# Editing an antibody against GroES

The target was a viral co-chaperonin GroES: MKQFKPIGDRVLVQEFEVEQDKKTASGIIIPSTAAAEDIKMGKVVAVGPGLYTQNGVLIPMTVTVGDEVALPPYSQAQEVKVGDETYTLYRESELLGTFHETND

The starting antibody Fv, numbered sequentially along each chain, was: VH: EVQLVESGGGVVQPGRSLRLSCAASEFTFSSYNMHWVRQAPGKGLEWVALITKDSAFVYYADSVKGRFTISRDNSKNTLYLQMNSLRAEDTAVYYCARDLNTKRVLWVYMDVWGQGTTVTVSS VL: EIVMTQSPAFMSATPGDKVNISCKASQDVRNEVNWYQQKPGEAAIFIIQEASKLRPGISPRFSGSGYGTDFTLTINNIESEDAAYYFCLQNRRFPWTFGGGTKVEIK

Predicted structure:
């Protein structure tokens, strides 16, 4: 099997489908109306090298492997099947943001 | 019972290369992601590399990226670590480990470990 | 990357003691901490999953607790065969990082 490596500013994401991946530490109750509008989320599996300027200077990626990201609810993102798993390929600019833990 | 046996360790000079092997038995090797983890003399453990069951994704610690290559041959039930441009700080016992997790990428439960093979990098 | 700080680095215990080993994360890791036991010259053994879940086949004298940043491995009624190196591993964020370990000796 060959490795998959994104090119340019592409980001390969494994989208979350399991409720346990979305749990919060505090047990915050999500209203039923918010559940109908749940933020689409995923984990970054692979990132491309970034884009080059006209002078050949690399503009590096902002996201890194392992980041949890918010995804657009309506996307033309390309699906990529690797083995028996399906991933979604985004441009970095299509990602809505990253989630970070805070120190207590 | 599930077994992992590392081999290929030895004493080498800085700048040289070494290839480690990890032979797997008594489980379906092709169904599991695999890791290399190392332990320098008198030090704690450091995760080194991960390869997925189908080799579609590989990941490296920053300390070895660009110098080490993880690979596997599922037809031979064998995991490999090619170590190039070796440095003194690469001196360690190297363990291979099976990952119990078969679904979530970048989620690790290293449940079975080998006994290790020793790599010494010295002049 | 997340730093895992274990304490103590070394301890000596008497058979029958209750031993506590601390592991602290530099940022919130939820319950995603695994514990391992490694006897000298041997492969590591996976003993506690996700902070508190005892692995099959591991003595119930072992237990784990914690959430967020502070985690504890507890060994009740410690026995001579428990002399080993104990370490935690965070599974929350790549790259995965180990604690520095705690060496436990039995008198």
């Amino acid at each position: 099997m060959k490795q998959f490596k994104p090119i340019g500013d592409r980001v390969l994401v494994q989208e979350f489908e399991v409720e346990q991946d979305k749990k919060t530490a505090s047990g915050i109750i999500i209203p039923s109306t918010a559940a109908a509008e749940d933020i689409k989320m995923g984990k970054v599996v692979a990132v491309g090298p970034g884009l080059y300027t006209q002078n050949g200077v690399l503009i590096p990626m902002t996201v890194t492997v392992g980041d949890e990201v918010a995804l657009p609810p309506y996307s033309q993102a390309q699906e990529v099947k690797v083995g028996d798993e399906t991933y979604t390929l985004y441009r970095e600019s299509e990602l809505l943001g990253t989630f970070h833990e805070t120190n207590d | 019972e599930v077994q992992l046996v590392e081999s290929g360790g030895g004493v080498v000079q800085p700048g040289r290369s070494l290839r480690l092997s990890c032979a797997a038995s008594e489980f379906t090797f092709s169904s599991y992601n695999m890791h290399w983890v190392r332990q320098a003399p008198g030090k704690g453990l450091e995760w080194v590399a991960l390869i997925t069951k189908d080799s579609a994704f590989v990941y490296y610690a920053d300390s070895v990226k660009g110098r080490f290559t993880i690979s596997r041959d599922n037809s031979k039930n064998t995991l490999y670590l090619q170590m190039n441009s070796l440095r003194a700080e690469d001196t360690a016992v190297y363990y291979c480990a099976r990952d119990l997790n078969t679904k979530r990428v970048l989620w690790v439960y290293m449940d079975v470990w080998g006994q290790g093979t020793t790599v010494t990098v010295s002049s | 990357e997340i730093v895992m700080t274990q304490s103590p680095a070394f301890m000596s215990a008497t058979p029958g003691d209750k031993v506590n080993i601390s592991c602290k994360a530099s940022q919130d890791v939820r319950n995603e901490v695994n514990w391992y036991q490694q006897k000298p010259g041997e492969a590591a053994i996976f003993i506690i999953q996700e902070a508190s879940k005892l692995r099959p086949g591991i003595s119930p004298r072992f237990s784990g607790s914690g959430y967020g940043t502070d985690f504890t491995l507890t060994i009740n009624n410690i026995e001579s065969e428990d002399a080993a190196y104990y370490f935690c591993l965070q599974n929350r964020r790549f790259p995965w990082t180990f604690g520095g370990g705690t060496k436990v000796e039995i008198k």

The structures and effects described here are a model's predictions, plausible but never measured.

## 1. Heavy Phe57Tyr and Tyr59Ala

We first examined heavy Phe57Tyr with Tyr59Ala, and predicted binding was greatly diminished. In CDR-H2, Phe57 had rested against the target's Phe4, Leu12, Val45, Val82 and Tyr87, while Tyr59 hydrogen-bonded to the target's Val45 backbone and touched Val65. The mutant could not be placed reliably. A hydroxyl in that greasy patch, the loss of Tyr59's ring and bond, or both may have been responsible.

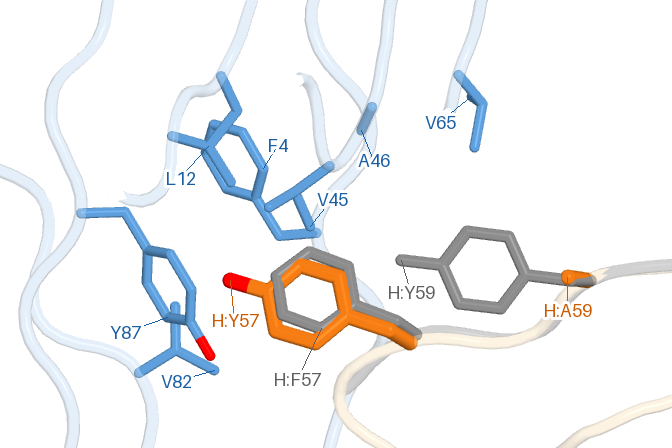
Heavy Phe57Tyr and Tyr59Ala laid onto the earlier pose near target Phe4, Leu12, Val45 and Val65, with old side chains gray, new ones orange and target residues blue. In every panel, a dashed line is a polar contact in that particular model; some don't hold up in repeat predictions, and the text doesn't count them.

## 2. Heavy Lys53His and Asp54Ser

Seemingly, the heavy Lys53His and Asp54Ser mutant's computed affinity about equalled that of the running best. Lys53 had only grazed the target's Asp84, and His53 found no lasting partner. Ser54, like the aspartate, brushed the target's Met1. There was probably little to lose here.

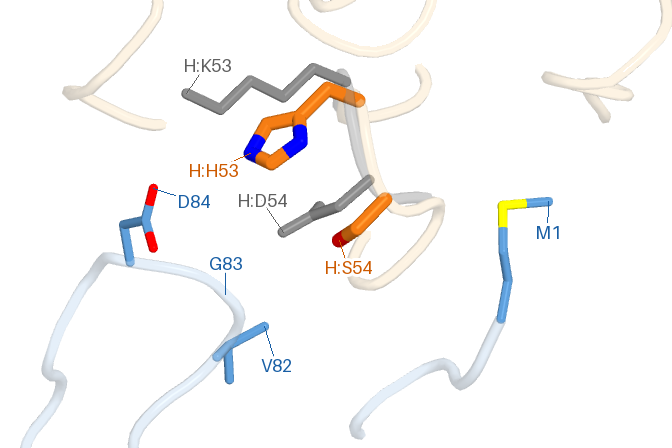
Heavy Lys53His and Asp54Ser beside target Met1, Val82, Gly83 and Asp84.

## 3. Heavy Ser55Gly and Val58Thr

Per the model, heavy Ser55Gly with Val58Thr probably did not alter affinity. Position 55 skimmed the target's N-terminus either way, and the more polar Thr58 loosened valine's contact with the target's Gln3, apparently a minor one.

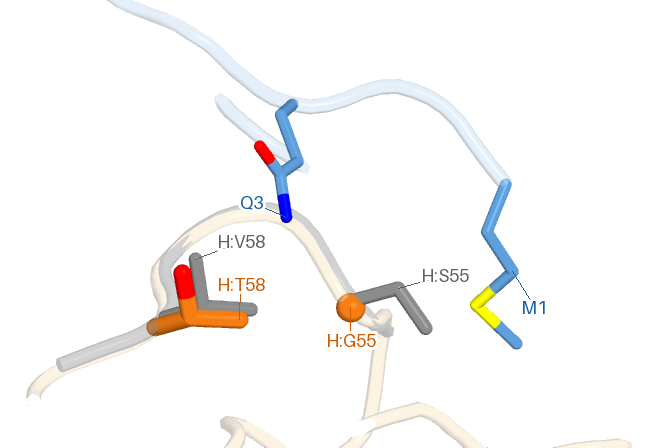
Heavy Ser55Gly and Val58Thr beside target Met1 and Gln3.

## 4. Heavy Arg104Asn and Leu106Ile

With heavy Arg104Asn and Leu106Ile, both in CDR-H3, the antibody ranked far below the running best in predicted binding. The pose shifted. Arg104's salt bridge to the target's Asp21 gave way to Asn104 hydrogen bonds with Glu85 and Tyr87. Ile106 kept the target's Val65 but exchanged Lys43 for Gly66. New hydrogen bonds did not make a better design.

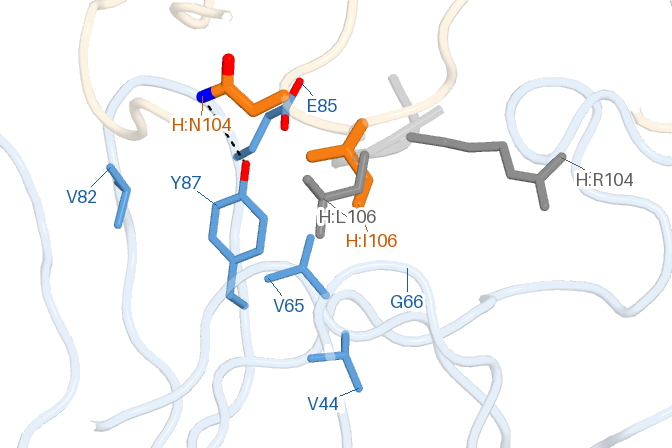
Heavy Arg104Asn and Leu106Ile, with the old binder laid onto the new pose, near target Val65, Gly66, Glu85 and Tyr87.

## 5. Heavy Asp54Ser and Phe57Leu

Next we examined heavy Asp54Ser with Phe57Leu, and modelled binding was essentially unaffected. Ser54 gained a hydrogen bond to the target's Glu85. Leu57 gave up the target's Phe4 and Val82 but held Leu12, Val45 and Tyr87, suggesting that this position needed hydrophobicity more than a ring.

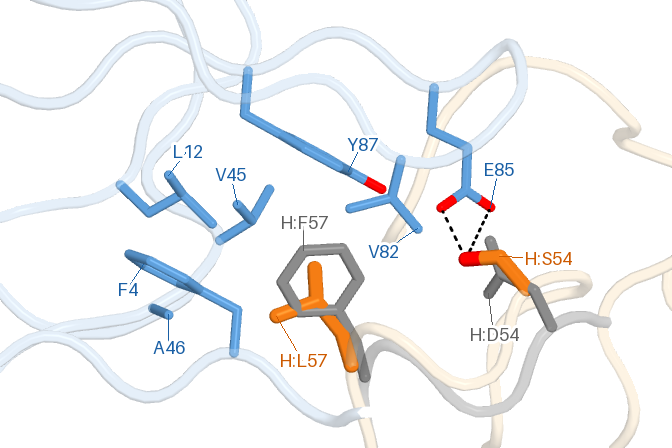
Heavy Asp54Ser and Phe57Leu near target Leu12, Val45, Glu85 and Tyr87.

## 6. Light Asp28Trp and Arg30Glu

The light Asp28Trp and Arg30Glu mutant seemed to match the running best in predicted affinity. In CDR-L1, Trp28 leaned on the target's Glu101 as aspartate had, and Glu30 brought a like charge near it. Heavy Arg104 also lost its salt bridge to the target's Asp21, so that bridge looked dispensable.

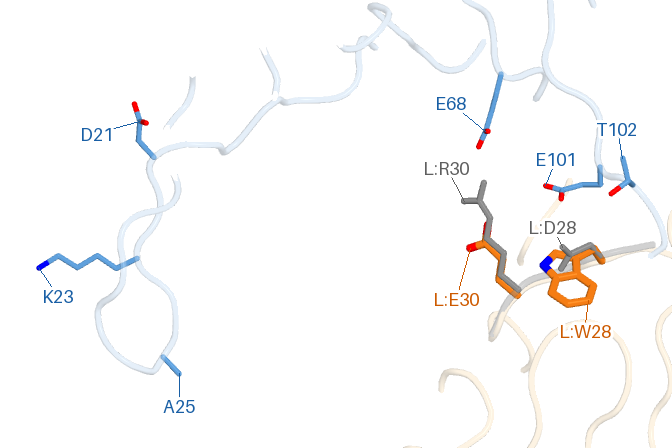
Light Asp28Trp and Arg30Glu near target Lys23, Glu68 and Glu101.

## 7. Heavy Ser55Trp and light Asp28Tyr

According to the model, heavy Ser55Trp with light Asp28Tyr probably left affinity unchanged. Trp55 settled against the target's Met1, and Tyr28 added a backbone hydrogen bond to the target's Asn103. Both partners lay at the chain's ends, where flexibility may make contacts worth little.

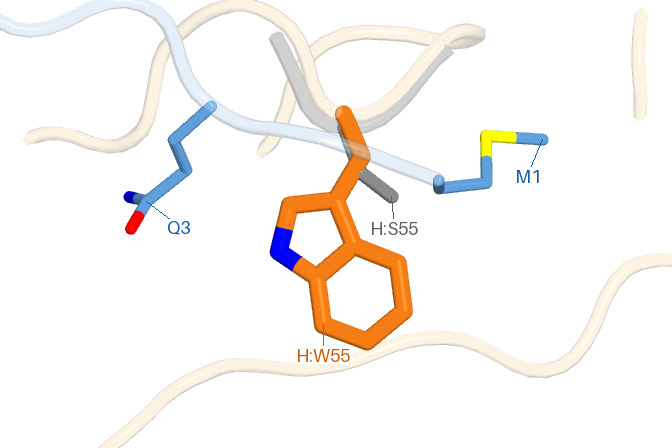
Heavy Ser55Trp beside target Met1 and Gln3.

## 8. Heavy Leu106Gly and light Arg30Gly

With heavy Leu106Gly and light Arg30Gly, the antibody was expected to bind far less well than the running best, and no trustworthy pose emerged. Leu106 had lain against the target's Lys43 and Val65, whereas Arg30 had made only glancing contacts. That made the missing leucine the likelier cause, though glycine can loosen either loop.

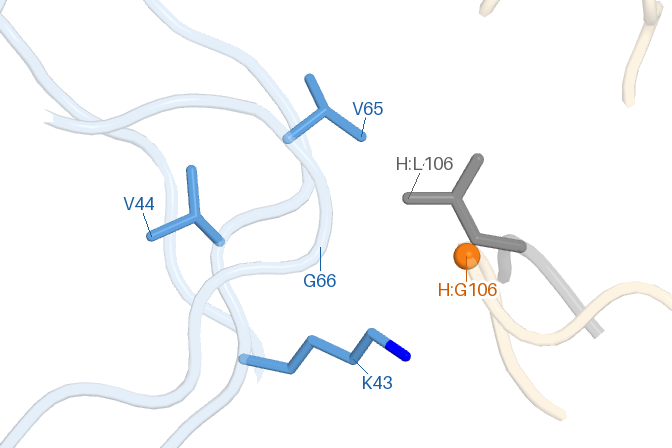
Heavy Leu106Gly near target Lys43, Val44, Val65 and Gly66.

## 9. Heavy Asp54Trp and light Phe94Glu

Here we examined heavy Asp54Trp with light Phe94Glu, and predicted binding hardly moved. Trp54 spread over the target's Met1, Val82 and Gly83 and hydrogen-bonded to Asp84. In CDR-L3, Glu94 largely gave up phenylalanine's contact with the target's Val65. A gain may have cancelled a loss, or neither mattered much.

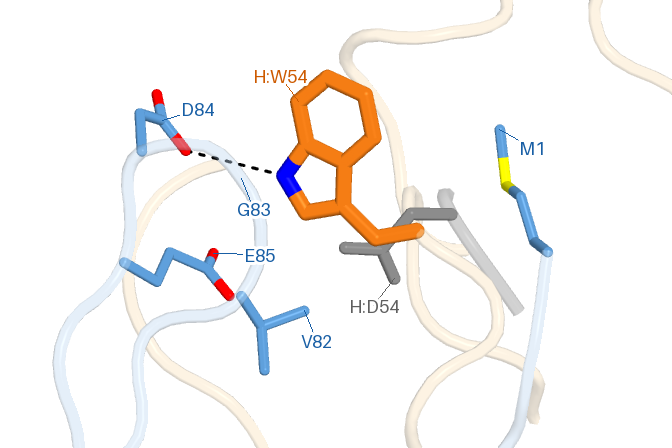
Heavy Asp54Trp near target Met1, Val82, Gly83 and Asp84.

## 10. Heavy Val105Lys and Leu106Ile

The heavy Val105Lys and Leu106Ile mutant's computed affinity appeared far lower than that of the running best, and its placement was uncertain. Val105 had sat against the target's Val45 and Tyr87, an unpromising spot for a charge. But Ile106 had also featured in mutant 4, so its branching near the backbone was another suspect.

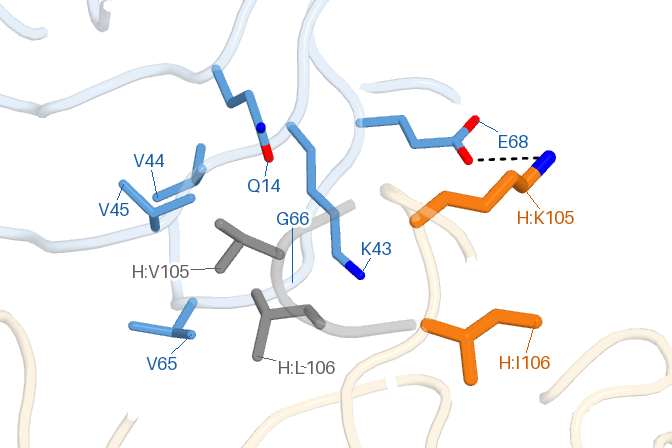
Heavy Val105Lys and Leu106Ile near target Gln14, Lys43, Val45 and Val65.

## 11. Heavy Leu106Gly and light Phe94Lys

Per the model, heavy Leu106Gly with light Phe94Lys probably lowered affinity sharply. Both original side chains had touched the target's Val65, and without them no dependable pose was found. Since position 94 had tolerated a charge in mutant 9, suspicion again fell on losing Leu106.

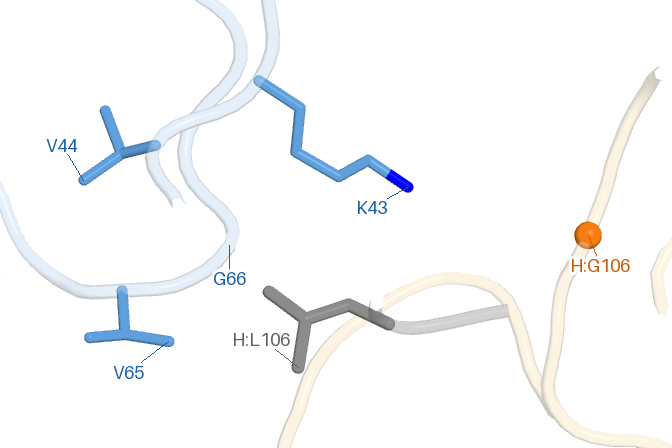
Heavy Leu106Gly laid onto the earlier pose near target Lys43 and Val65.

## 12. Heavy Ala56Phe and Phe57Leu

With heavy Ala56Phe and Phe57Leu, the antibody ranked above the running best in predicted binding. Ala56 had offered only a backbone-to-backbone hydrogen bond with the target's Phe4. Phe56 kept it and nestled among the target's Phe4, Leu12, Val80, Val82 and Tyr87, while Leu57 covered Leu12, Val45 and Tyr87. Elsewhere, heavy Lys53 gained a salt bridge to the target's Glu85, and heavy Arg104 lost its bridge to Asp21.

Leu57 had brought no gain in mutant 5, so I would infer that the new ring helped by filling this hydrophobic patch, perhaps with leucine making room. Both edits were carried forward.

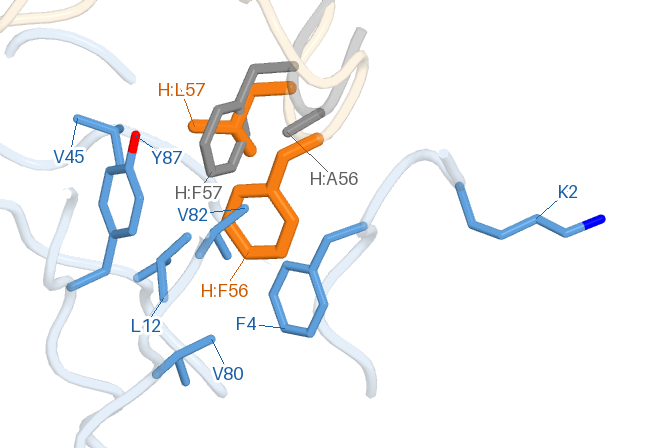
Heavy Ala56Phe and Phe57Leu among target Phe4, Leu12, Val45, Val80, Val82 and Tyr87.

## 13. Heavy Phe56Ile and Tyr59His

We then examined heavy Phe56Ile with Tyr59His, and modelled binding was much diminished. Both backbone-directed hydrogen bonds survived. However, Ile56 packed against only the target's Val82, and His59 no longer pressed on the target's Val45. Those bonds apparently could not make up for lost hydrophobic contact.

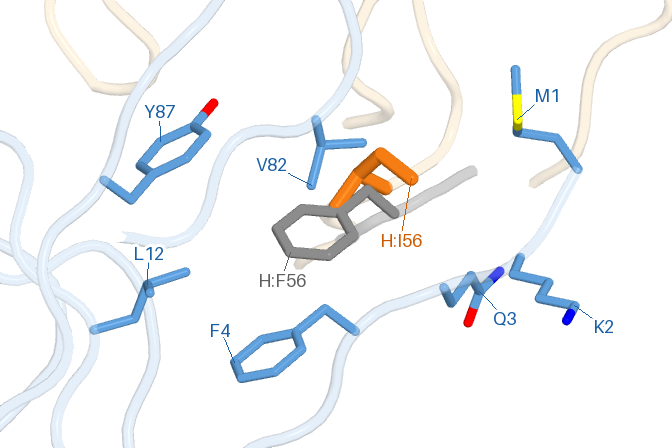
Heavy Phe56Ile near target Phe4, Leu12, Val82 and Tyr87.

## 14. Heavy Phe56Leu and light Arg30Asn

Seemingly, the heavy Phe56Leu and light Arg30Asn mutant's predicted affinity fell far short of the running best's. Leu56 failed to reach the target's Leu12 and Val80. Arg30, which by then formed salt bridges with the target's Glu68 and Glu101, lost both on becoming asparagine. Either edit could have mattered, but a smaller residue at 56 had again fared poorly.

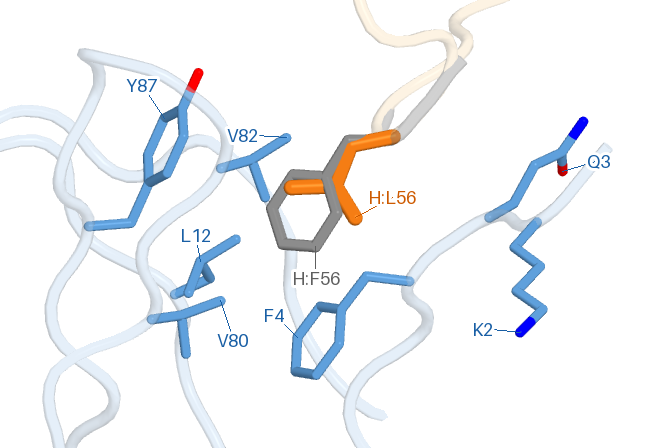
Heavy Phe56Leu near target Phe4, Leu12, Val80, Val82 and Tyr87.

## 15. Light Asp28Glu and Arg92Phe

In the model, light Asp28Glu with Arg92Phe probably made no real difference to affinity. Glu28 remained a like charge beside the target's Glu101. Phe92 rested on that glutamate, giving up arginine's salt bridges to the target's Glu68 and Glu101 but also its closeness to the positive Lys43. These effects may have balanced.

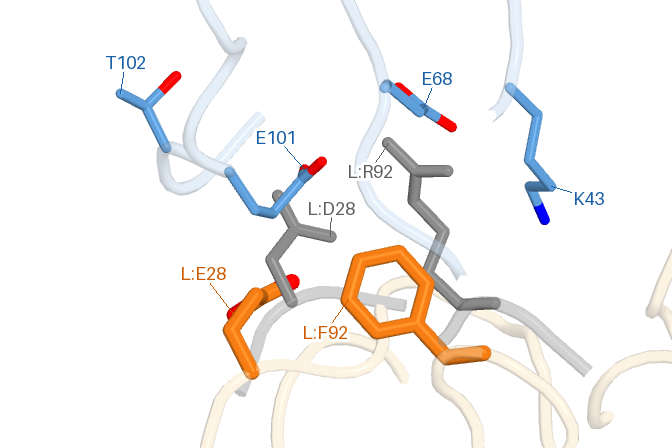
Light Asp28Glu and Arg92Phe near target Lys43, Glu68 and Glu101.

## 16. Heavy Arg104Phe and Tyr109Asn

With heavy Arg104Phe and Tyr109Asn, the antibody was predicted to outrank the running best as a binder. Arg104 had been merely brushing the target's Gln14, Phe16 and Glu17. Phe104 lay against Gln14, Phe16 and Asp21, and neighbouring heavy Lys103 gained a salt bridge to the target's Glu17. Position 109 had no stable target contact before or after. The flat ring plausibly suited this surface better than a flexible arginine, although an indirect effect of Asn109 remained possible. Both edits were kept.

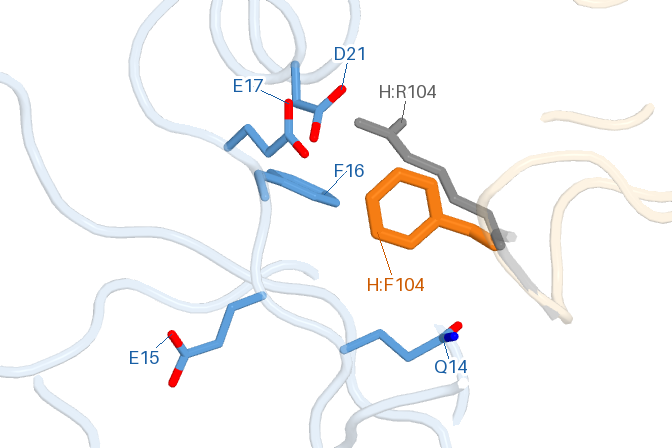
Heavy Arg104Phe near target Gln14, Phe16, Glu17 and Asp21.

## 17. Heavy Lys53Tyr and light Arg93Asp

Here we examined heavy Lys53Tyr with light Arg93Asp, and predicted binding was strongly diminished. Tyr53 hydrogen-bonded to the target's Val82 backbone and touched Glu85, but forfeited lysine's salt bridges to Asp84 and Glu85. Those had been absent when mutant 2 replaced Lys53 harmlessly. Asp93 lost arginine's faint contacts near the target's Asp67 and Glu101. Removing positive charge beside acidic residues, at either site, may explain the drop.

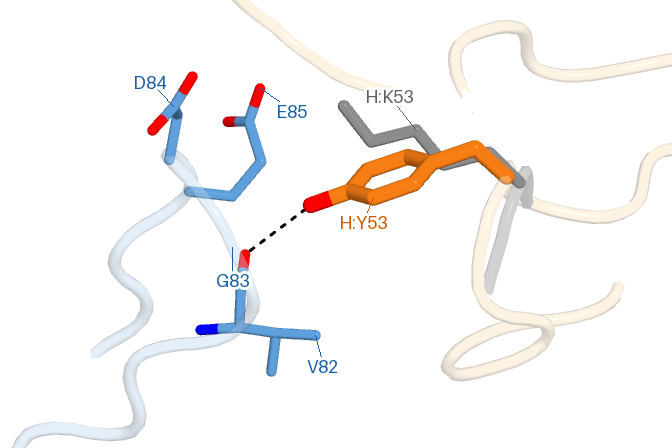
Heavy Lys53Tyr near target Val82, Asp84 and Glu85.

## What this target wanted

The overall best was mutant 16, carrying heavy Ala56Phe, Phe57Leu, Arg104Phe and Tyr109Asn. It had a confidently modelled interface and ranked far above the start in predicted binding.

Its sequence was: VH: EVQLVESGGGVVQPGRSLRLSCAASEFTFSSYNMHWVRQAPGKGLEWVALITKDSFLVYYADSVKGRFTISRDNSKNTLYLQMNSLRAEDTAVYYCARDLNTKFVLWVNMDVWGQGTTVTVSS VL: EIVMTQSPAFMSATPGDKVNISCKASQDVRNEVNWYQQKPGEAAIFIIQEASKLRPGISPRFSGSGYGTDFTLTINNIESEDAAYYFCLQNRRFPWTFGGGTKVEIK

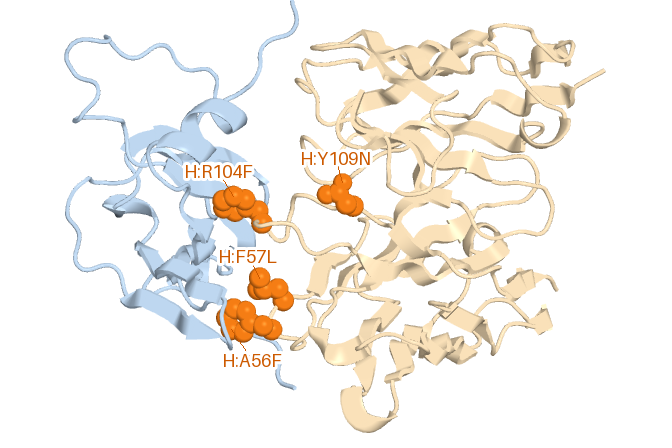
The whole final complex, with the target pale blue, the binder pale orange and side chains that differ from the start as orange spheres.

Edits always came in pairs, so these lessons are inferences. Above all, the predictions favored hydrophobic coverage by the heavy chain. In CDR-H2, that meant phenylalanine at 56, bonded through its backbone to the target's Phe4 and reaching Leu12, Val80, Val82 and Tyr87, with leucine at 57 and tyrosine at 59 against the target's Val45. In CDR-H3, it meant a ring at 104 against the target's Gln14 and Phe16, valine at 105, and leucine at 106 across the target's Lys43, Val45 and Val65.

Around that core, the predictions favored keeping heavy Lys53 and Lys103 and light Arg30 and Arg93 near the target's acidic regions, though light Arg92 proved replaceable. Extra bulk at heavy 54 and 55 or light 28 brought no evident gain. The changes to avoid were shrinking heavy 56 or 59, putting a hydroxyl at heavy 57 or a charge at heavy 105, and replacing heavy Leu106 with glycine or isoleucine.